Side-chain swaps in a minibinder against riboflavin kinase

The site on this riboflavin kinase from Candidatus Roizmanbacteria posed a problem of mixed chemistry. Aromatic and aliphatic side chains lay among charged groups and exposed loop backbone, so a binder had to cover greasy surface without stranding the polar atoms beside it.

Target sequence: MTTFTSHQIKGRGRARKLGYPTINLEIPENLDLKEGVYGVQFMVDEKKYLGAMHYGPSPTFNDEEKTLEVFLIDLKDKAIPETNGKTLRINILKYLREILSFKDIDKLTNQIIEDIREIISLKDD

Starting minibinder, 65 residues: MSETMKEALQEVFGDDPLAMKVAIKAARQAEKDPDVAKSPTLQRIFVRMLRFPIDLGAFEVTADQ

The predicted pose of the binder on its target:
């Protein structure tokens, strides 16, 4: 079981104004992780959230700089957590796939549905 | 398009007209999936999750989309 801690940093949030739970993380110096998309458990203030995590370069930019971002999937009427200034813990549940670029909206849509199905299947009851 | 999907689209993309255009197309395609079509919960998750690849640049948002 791979777990690490991090802190929130400023991101390129188009959706950030809507209070959406996309959380940009400082990449830990010794992170030894394959680039890709993961299903994760995200923990702050001893609360657990199911999420998707992206680790790697941005597909749109010829950008050498890696990003580490978590999106919280299943809020179930939970308030969006306060993450600024807090220690965040990420527990990696499953490697889902490599980072992809999409030119076809149907492929993007189907991939997101598949990602959601895989991540939801990891939910603790 | 379901009312849940419309509400989710407005919630997530309401201030981003180019992304909204792409998101509407993706949402219509997603409703063809029987599990998504009958689940308001999956509809909300899908729309929220769609924001992720658009913000990362995994799908190019242009006027031609």
């Amino acid at each position: 079981m791979t777990t690490f801690t991090s802190h929130q940093i400023k991101g390129r949030g188009r959706a950030r104004k809507l209070g959406y739970p996309t959380i940009n993380l400082e990449i830990p110096e010794n992170l030894d992780l394959k680039e890709g998309v993961y299903g994760v458990q995200f923990m702050v203030d001893e609360k657990k959230y199911l999420g998707a995590m992206h680790y790697g370069p941005s597909p749109t930019f010829n950008d050498e700089e890696k990003t580490l971002e978590v999106f919280l999937i299943d809020l179930k009427d939970k308030a969006i957590p306060e993450t600024n200034g807090k220690t965040l813990r990420i527990n990696i549940l499953k490697y889902l796939r490599e980072i992809l670029s999409f030119k076809d909206i149907d492929k993007l849509t189907n991939q997101i549905i598949e990602d959601i199905r895989e991540i939801i299947s990891l939910k603790d009851d | 398009m379901s009312e849940t999907m419309k509400e989710a689209l407005q919630e997530v993309f309401g201030d981003d007209p180019l992304a909204m255009k792409v998101a509407i197309k993706a949402a219509r395609q997603a409703e063809k999936d029987p599990d998504v079509a009958k689940s308001p919960t999956l509809q909300r998750i899908f729309v929220r999750m769609l924001r992720f690849p658009i913000d990362l640049g995994a799908f190019e948002v242009t006027a031609d989309q």

All structures and outcomes here came from computation, and none was checked by experiment.

At the start, the binder's fourth helix lay against the target's strands and the helix bearing Ile112, with its following loop beside target Phe102. Every swap below was in the binder, and each step was made from, and compared with, the best design so far.

Step 1. Alanine 30 to valine, phenylalanine 52 to valine, glycine 57 to aspartate and phenylalanine 59 to tryptophan gave a poorer predicted binder. Val52 kept target Phe71 but fell short of His54 and Glu69. In the binder's loop, Trp59 left the target stretch from Phe102 to Leu108 for Thr60. New hydrogen bonds from Asp57 apparently did not repay the lost packing.

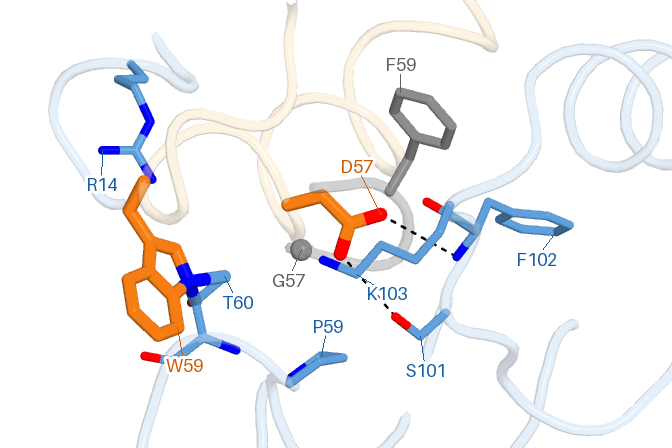
Phenylalanine 59 to tryptophan and glycine 57 to aspartate near target Thr60, Ser101 and Phe102, with old side chains gray (overlaid on the new pose), new ones orange and target residues blue. The close-ups each come from a single predicted structure, whose polar contacts are dashed; the text follows the consensus of the predictions, so the two can differ.

Step 2. Glutamine 29 to arginine, with alanine 58 to threonine, was predicted to be neutral. On the second helix, Arg29 formed a salt bridge with target Asp106. Thr58 kept the backbone hydrogen bond to target Phe102, which needs no particular side chain. Small packing losses elsewhere may have offset the gains.

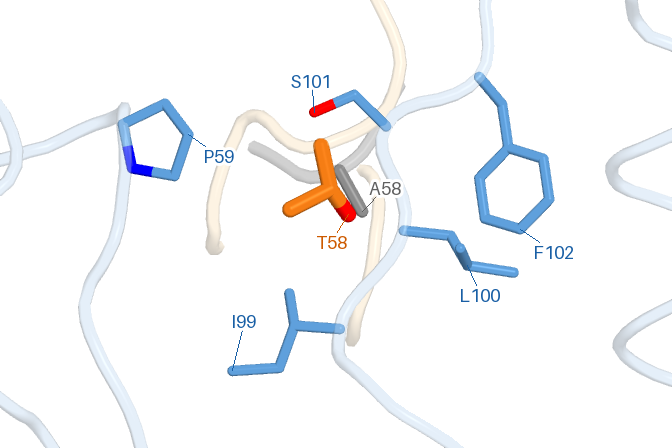
Alanine 58 to threonine beside target Pro59 and Phe102.

Step 3. Alanine 26 to threonine, leucine 42 to isoleucine, phenylalanine 52 to glutamate and glycine 57 to glutamine produced a far poorer predicted binder. The pose shifted, and the binder's loop lost its hydrogen bonds to target Thr60 and Phe102. Glu52 put an acid where a ring had touched target Glu69, a plausible mismatch, though no swap was isolated.

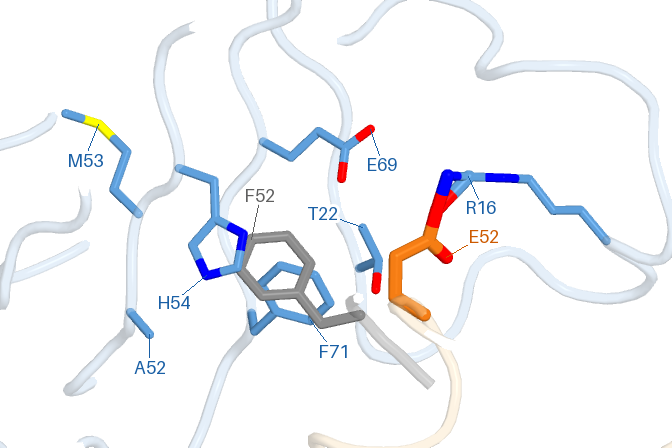
Phenylalanine 52 to glutamate near target His54, Glu69 and Phe71.

Step 4. Alanine 30 to aspartate, leucine 50 to phenylalanine, leucine 56 to proline and glutamate 60 to glutamine were predicted to be strongly deleterious. The complex could not be modelled reliably, so explanations remained conjecture. Phe50 may have been too bulky against target Leu108 and Ile112, or Pro56 may have distorted the end of the fourth helix.

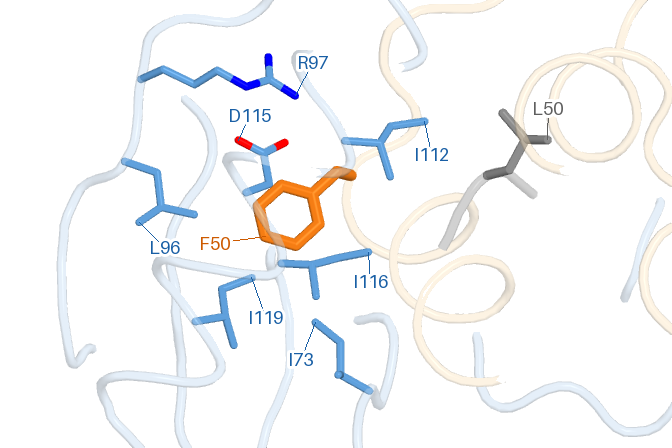
Leucine 50 to phenylalanine, laid onto the earlier design's pose, near target Ile112, Asp115 and Ile116.

Step 5. Glutamate 11 to lysine and leucine 56 to glycine left predicted binding about the same. Lys11, on the first helix, reached target Tyr20, while Gly56 gave up leucine's contact with target His54. That contact seemed dispensable, unless the gain masked its loss.

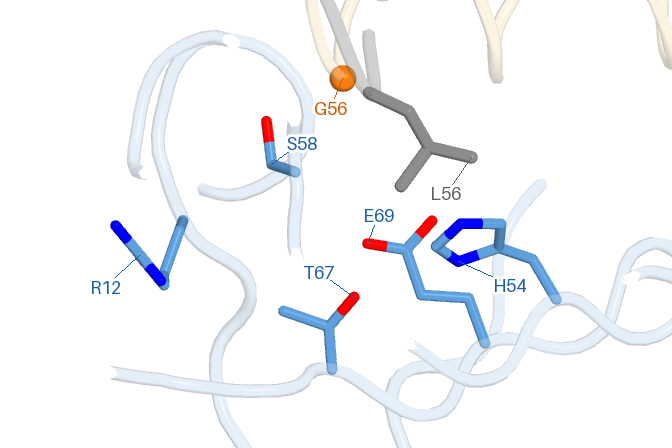
Leucine 56 to glycine near target His54 and Ser58.

Step 6. Glutamate 11 to glutamine, with aspartate 35 to phenylalanine, was predicted to be neutral. Gln11 made no lasting contact. On the short third helix, Phe35 exchanged a salt bridge with target Arg117 for packing against Ile113, Ile116 and Arg117, perhaps an even trade.

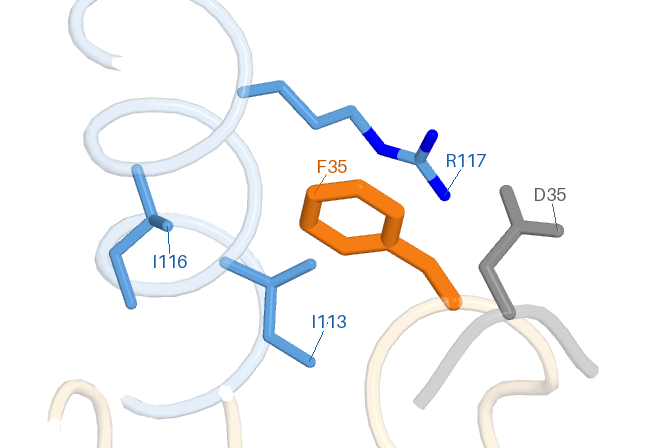
Aspartate 35 to phenylalanine beside target Ile113, Ile116 and Arg117.

Step 7. Phenylalanine 52 to histidine and leucine 56 to serine had a neutral predicted effect. His52 still lay against target His54 and Phe71 and added a hydrogen bond to Glu69, suggesting that a polar ring could serve here. Ser56 bonded through its backbone to target Ser58 and Thr60.

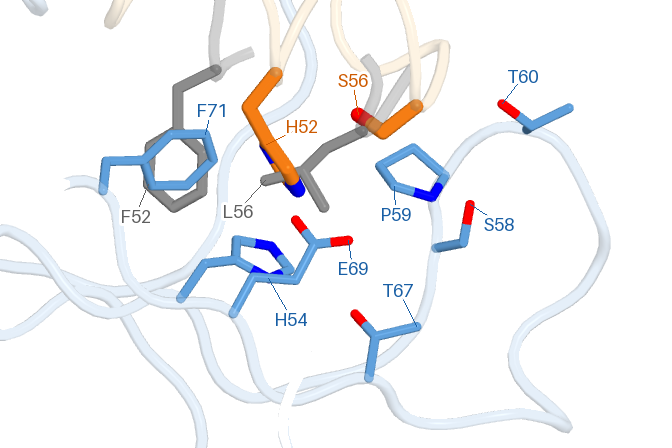
Phenylalanine 52 to histidine and leucine 56 to serine near target His54, Thr60, Glu69 and Phe71.

Step 8. Alanine 30 to valine, valine 36 to leucine, aspartate 55 to asparagine and leucine 56 to glutamate made a poorer predicted binder. Val30 and Leu36 both touched target Ile113, and Asn55 met target Arg14. Glu56, however, left target His54 and sat close to Glu69, so repulsion between the acids was a likely cost. The starting sequence remained the best design so far.

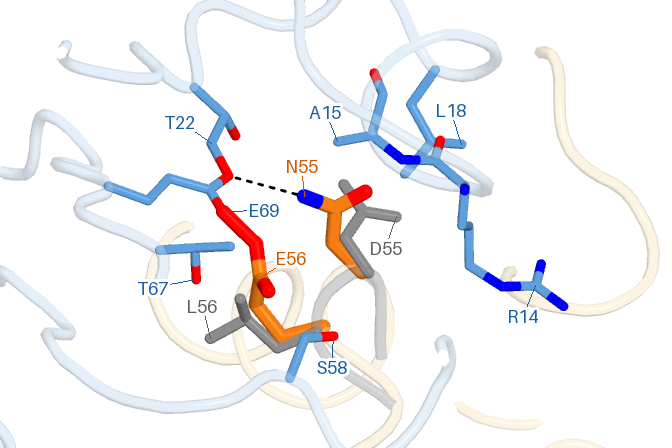
Aspartate 55 to asparagine and leucine 56 to glutamate near target Arg14, Ser58 and Glu69.

Step 9. Glutamine 29 to arginine, methionine 49 to phenylalanine, phenylalanine 52 to tryptophan and alanine 63 to glutamate gave a better predicted binder. Trp52 spread onto target Ala52 and Met53, kept His54 and Phe71, and hydrogen-bonded to Glu69. An indole suits such a patch because it combines a broad face with a donor. Phe49 extended methionine's contacts to target Asp115, Arg29 paired with target Asp106, and Glu63 stayed clear of the interface. The credit could not be divided, and all four swaps were carried forward.

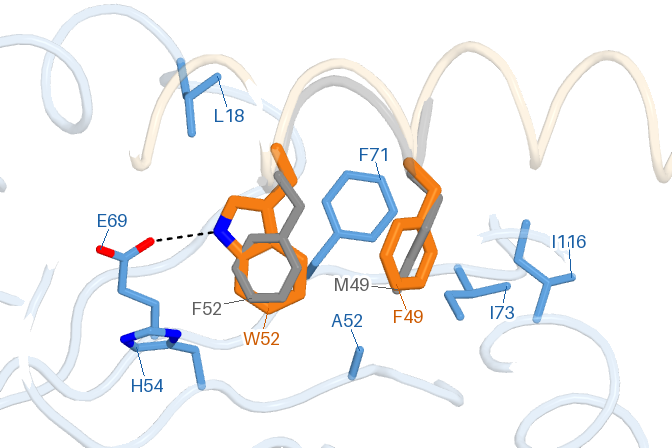
Methionine 49 to phenylalanine and phenylalanine 52 to tryptophan among target Ala52, His54, Glu69, Phe71 and Ile116.

Step 10. Arginine 29 to glutamine, proline 34 to alanine, phenylalanine 49 to alanine and tryptophan 52 to phenylalanine were predicted to be deleterious. Ala49 touched only target Phe71, probably leaving a gap beside Ile73, Ile112 and Ile116. The salt bridge to target Asp106 and the hydrogen bond to Glu69 also disappeared.

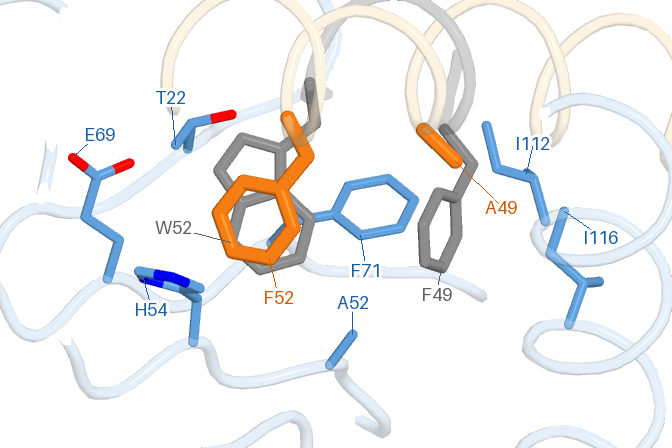
Phenylalanine 49 to alanine and tryptophan 52 to phenylalanine near target Glu69, Phe71, Ile112 and Ile116.

Step 11. Threonine 41 to glutamate, with phenylalanine 49 to methionine, was predicted to be neutral. Glu41, on the fourth helix, approached the like charge of target Asp74 without evident penalty. Met49 reached less of the target than the ring had, but held Phe71 and Ile116, which was apparently enough.

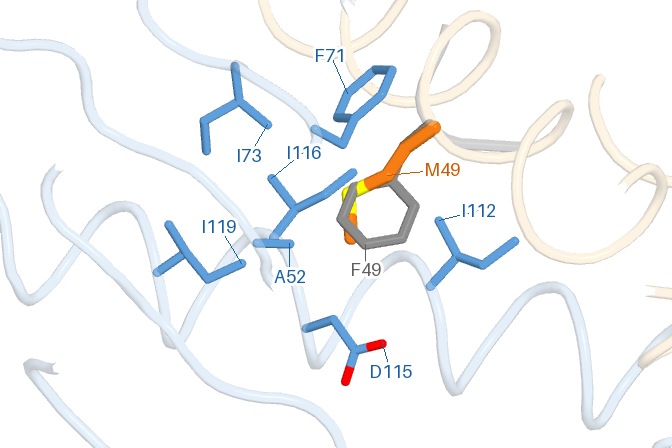
Phenylalanine 49 to methionine near target Phe71, Ile112 and Ile116.

Step 12. Arginine 48 to methionine and phenylalanine 49 to methionine made little difference to predicted binding. Where arginine had only grazed target Phe71, Met48 nestled against Leu18, Tyr20 and Phe71, while Met49 lost Ile73 and Ile112. Together with step 11, this suggested that phenylalanine 49 was not essential to the gain in step 9.

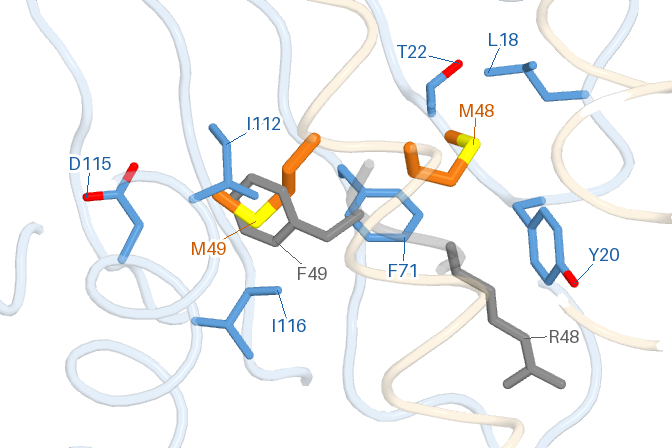
Arginine 48 and phenylalanine 49, each to methionine, near target Leu18, Tyr20, Phe71 and Ile116.

Step 13. Phenylalanine 46 to methionine and arginine 51 to lysine yielded a poorer predicted binder. Phe46 had covered Thr109, Ile112 and Ile113 on the target helix, whereas Met46 touched only Ile116. Lys51 found target Tyr20, but binder Leu56 lost its backbone bonds. The ring at 46 may have helped seat the whole helix.

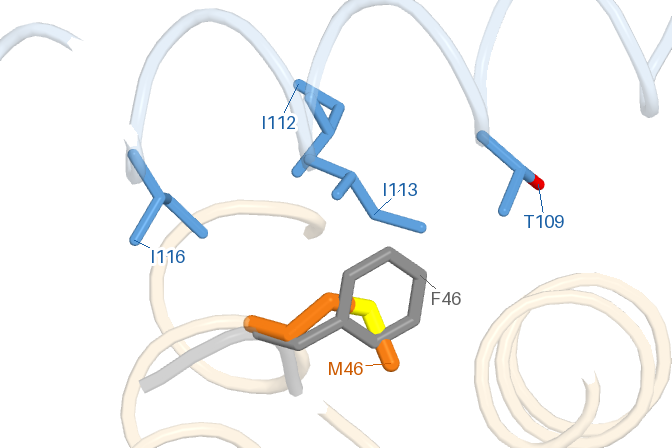
Phenylalanine 46 to methionine beside target Thr109, Ile112, Ile113 and Ile116.

Step 14. Isoleucine 45 to lysine, with phenylalanine 49 to tryptophan, was predicted to be deleterious. Lys45 kept its packing and added a salt bridge to target Asp74, and Trp49 reached target Ile119, although binder Trp52 lost its packing on Glu69. These contacts did not readily explain the result; crowding or partial burial of the lysine's charge were possibilities.

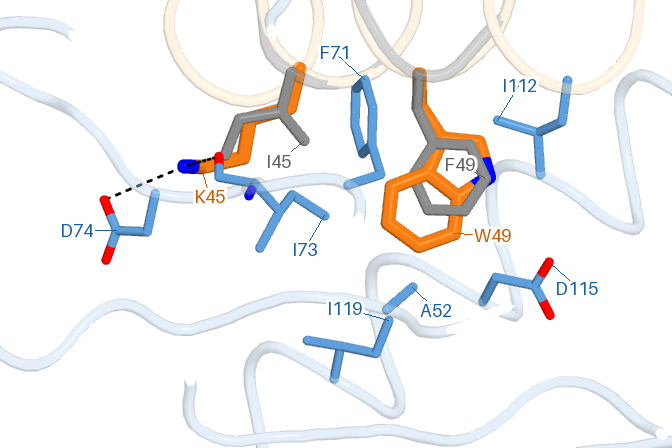
Isoleucine 45 to lysine and phenylalanine 49 to tryptophan near target Ile73, Asp74 and Ile119.

Step 15. Valine 36 to isoleucine and leucine 56 to asparagine gave a poorer predicted binder. Ile36 met target Ile113 just as valine had. Asn56 stayed bonded to target Thr60 but lost His54 and Ser58, and binder Trp52 slipped off target Ala52, Met53 and Phe71. Since glycine and serine had been tolerated at 56, the disturbed tryptophan seemed a likelier cause than the missing leucine itself.

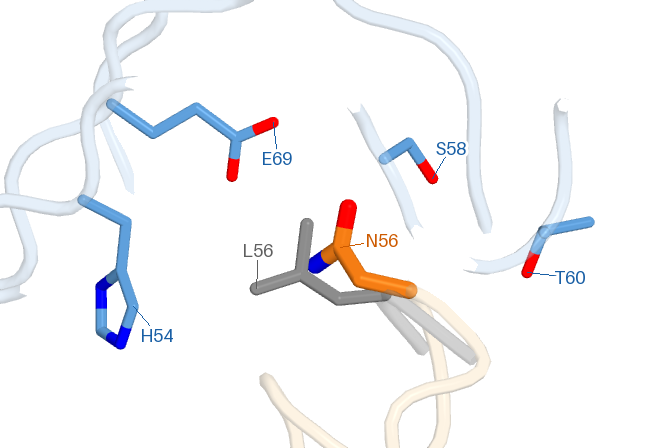
Leucine 56 to asparagine near target His54, Ser58 and Thr60.

Step 16. Aspartate 35 to arginine and leucine 56 to isoleucine were predicted to be deleterious. Ile56 preserved the contacts with target His54 and Thr60, but Arg35 replaced a salt bridge with a like charge beside target Arg117. An uncharged residue had been tolerated at 35, so repulsion probably mattered more than the lost bridge.

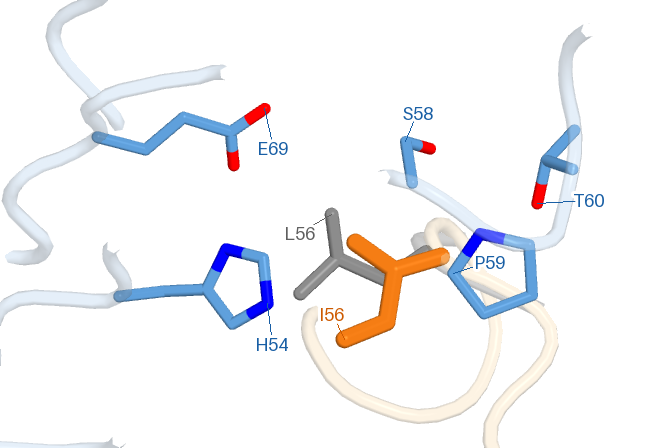
Leucine 56 to isoleucine near target His54, Ser58 and Thr60.

Step 17. Threonine 41 to glutamine, with tryptophan 52 to isoleucine, made a poorer predicted binder. Gln41 merely brushed the target. Ile52 kept only target Phe71, losing the wider packing and the hydrogen bond to Glu69. As with valine and glutamate, a side chain without a ring seemed unable to span this patch.

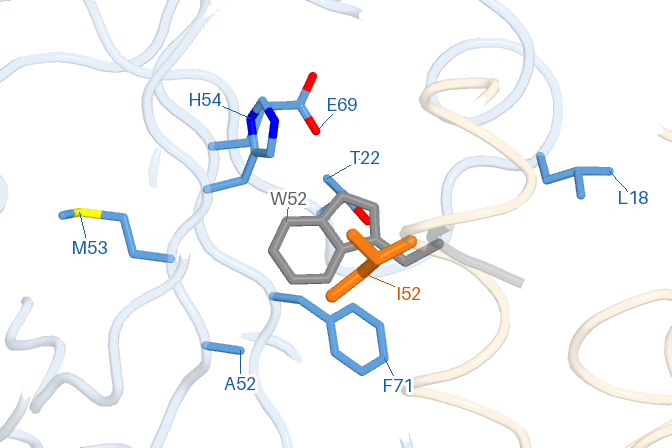
Tryptophan 52 to isoleucine near target Ala52, His54, Glu69 and Phe71.

Step 18. Arginine 51 to glutamine and proline 53 to aspartate were predicted to be beneficial, and both were carried forward. Gln51 settled against target Leu18, which arginine had only grazed, and removed a positive charge near target Arg14. Asp53 touched target Leu108 and Ile112 as proline had, an unlikely setting for an acid, so its contacts explained little; removing proline may have eased the helix. Binder Arg29 traded its salt bridge for a hydrogen bond to target Asn110.

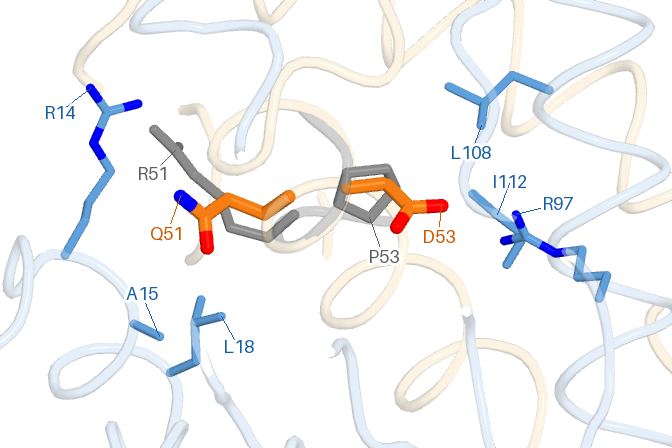
Arginine 51 to glutamine and proline 53 to aspartate near target Arg14, Leu18, Leu108 and Ile112.

Step 19. Lysine 21 to arginine and threonine 41 to glutamate gave a better predicted binder, and both were kept. Neither new side chain touched the target consistently, and Thr41's contact with target Leu75 was lost. Binder Asp16 gained a salt bridge with target Arg14, but any benefit was presumably indirect, and glutamate 41 had brought no evident gain in step 11.

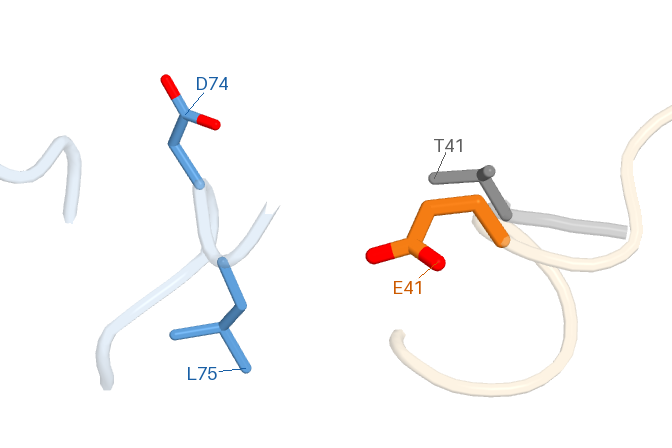
Threonine 41 to glutamate near target Asp74 and Leu75.

The best design overall combined the swaps of steps 9, 18 and 19. It was a far better predicted binder than the start, with a confidently modelled interface.

Final sequence: MSETMKEALQEVFGDDPLAMRVAIKAARRAEKDPDVAKSPELQRIFVRFLQWDIDLGAFEVTEDQ

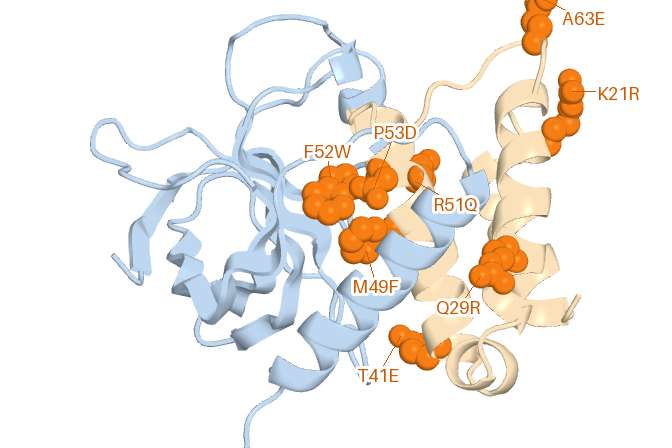
The final complex, with the target pale blue, the binder pale orange and side chains that differ from the start as orange spheres.

For this target, the predictions favored a largely hydrophobic fourth helix on the binder. Position 52 was best served by a ring spanning target His54 and Phe71, with tryptophan also bonding to Glu69. Phenylalanine or methionine suited position 49, between target Phe71 and Ile116, while Ile45 and Phe46 covered the neighboring isoleucines. In the binder's loop, the favored arrangement placed Phe59 against target Ile105 and Leu108, with backbone bonds to Thr60 and Phe102. At the rim, binder acids faced target Arg14 and Arg117, and position 51 carried an uncharged glutamine.

The predictions disfavored side chains without a ring at binder position 52, alanine or tryptophan at 49, methionine at 46, acids beside target Glu69 and a positive charge facing target Arg117. Because swaps always came in groups, these preferences remained inferences, and an added contact or salt bridge did not by itself make a better predicted binder.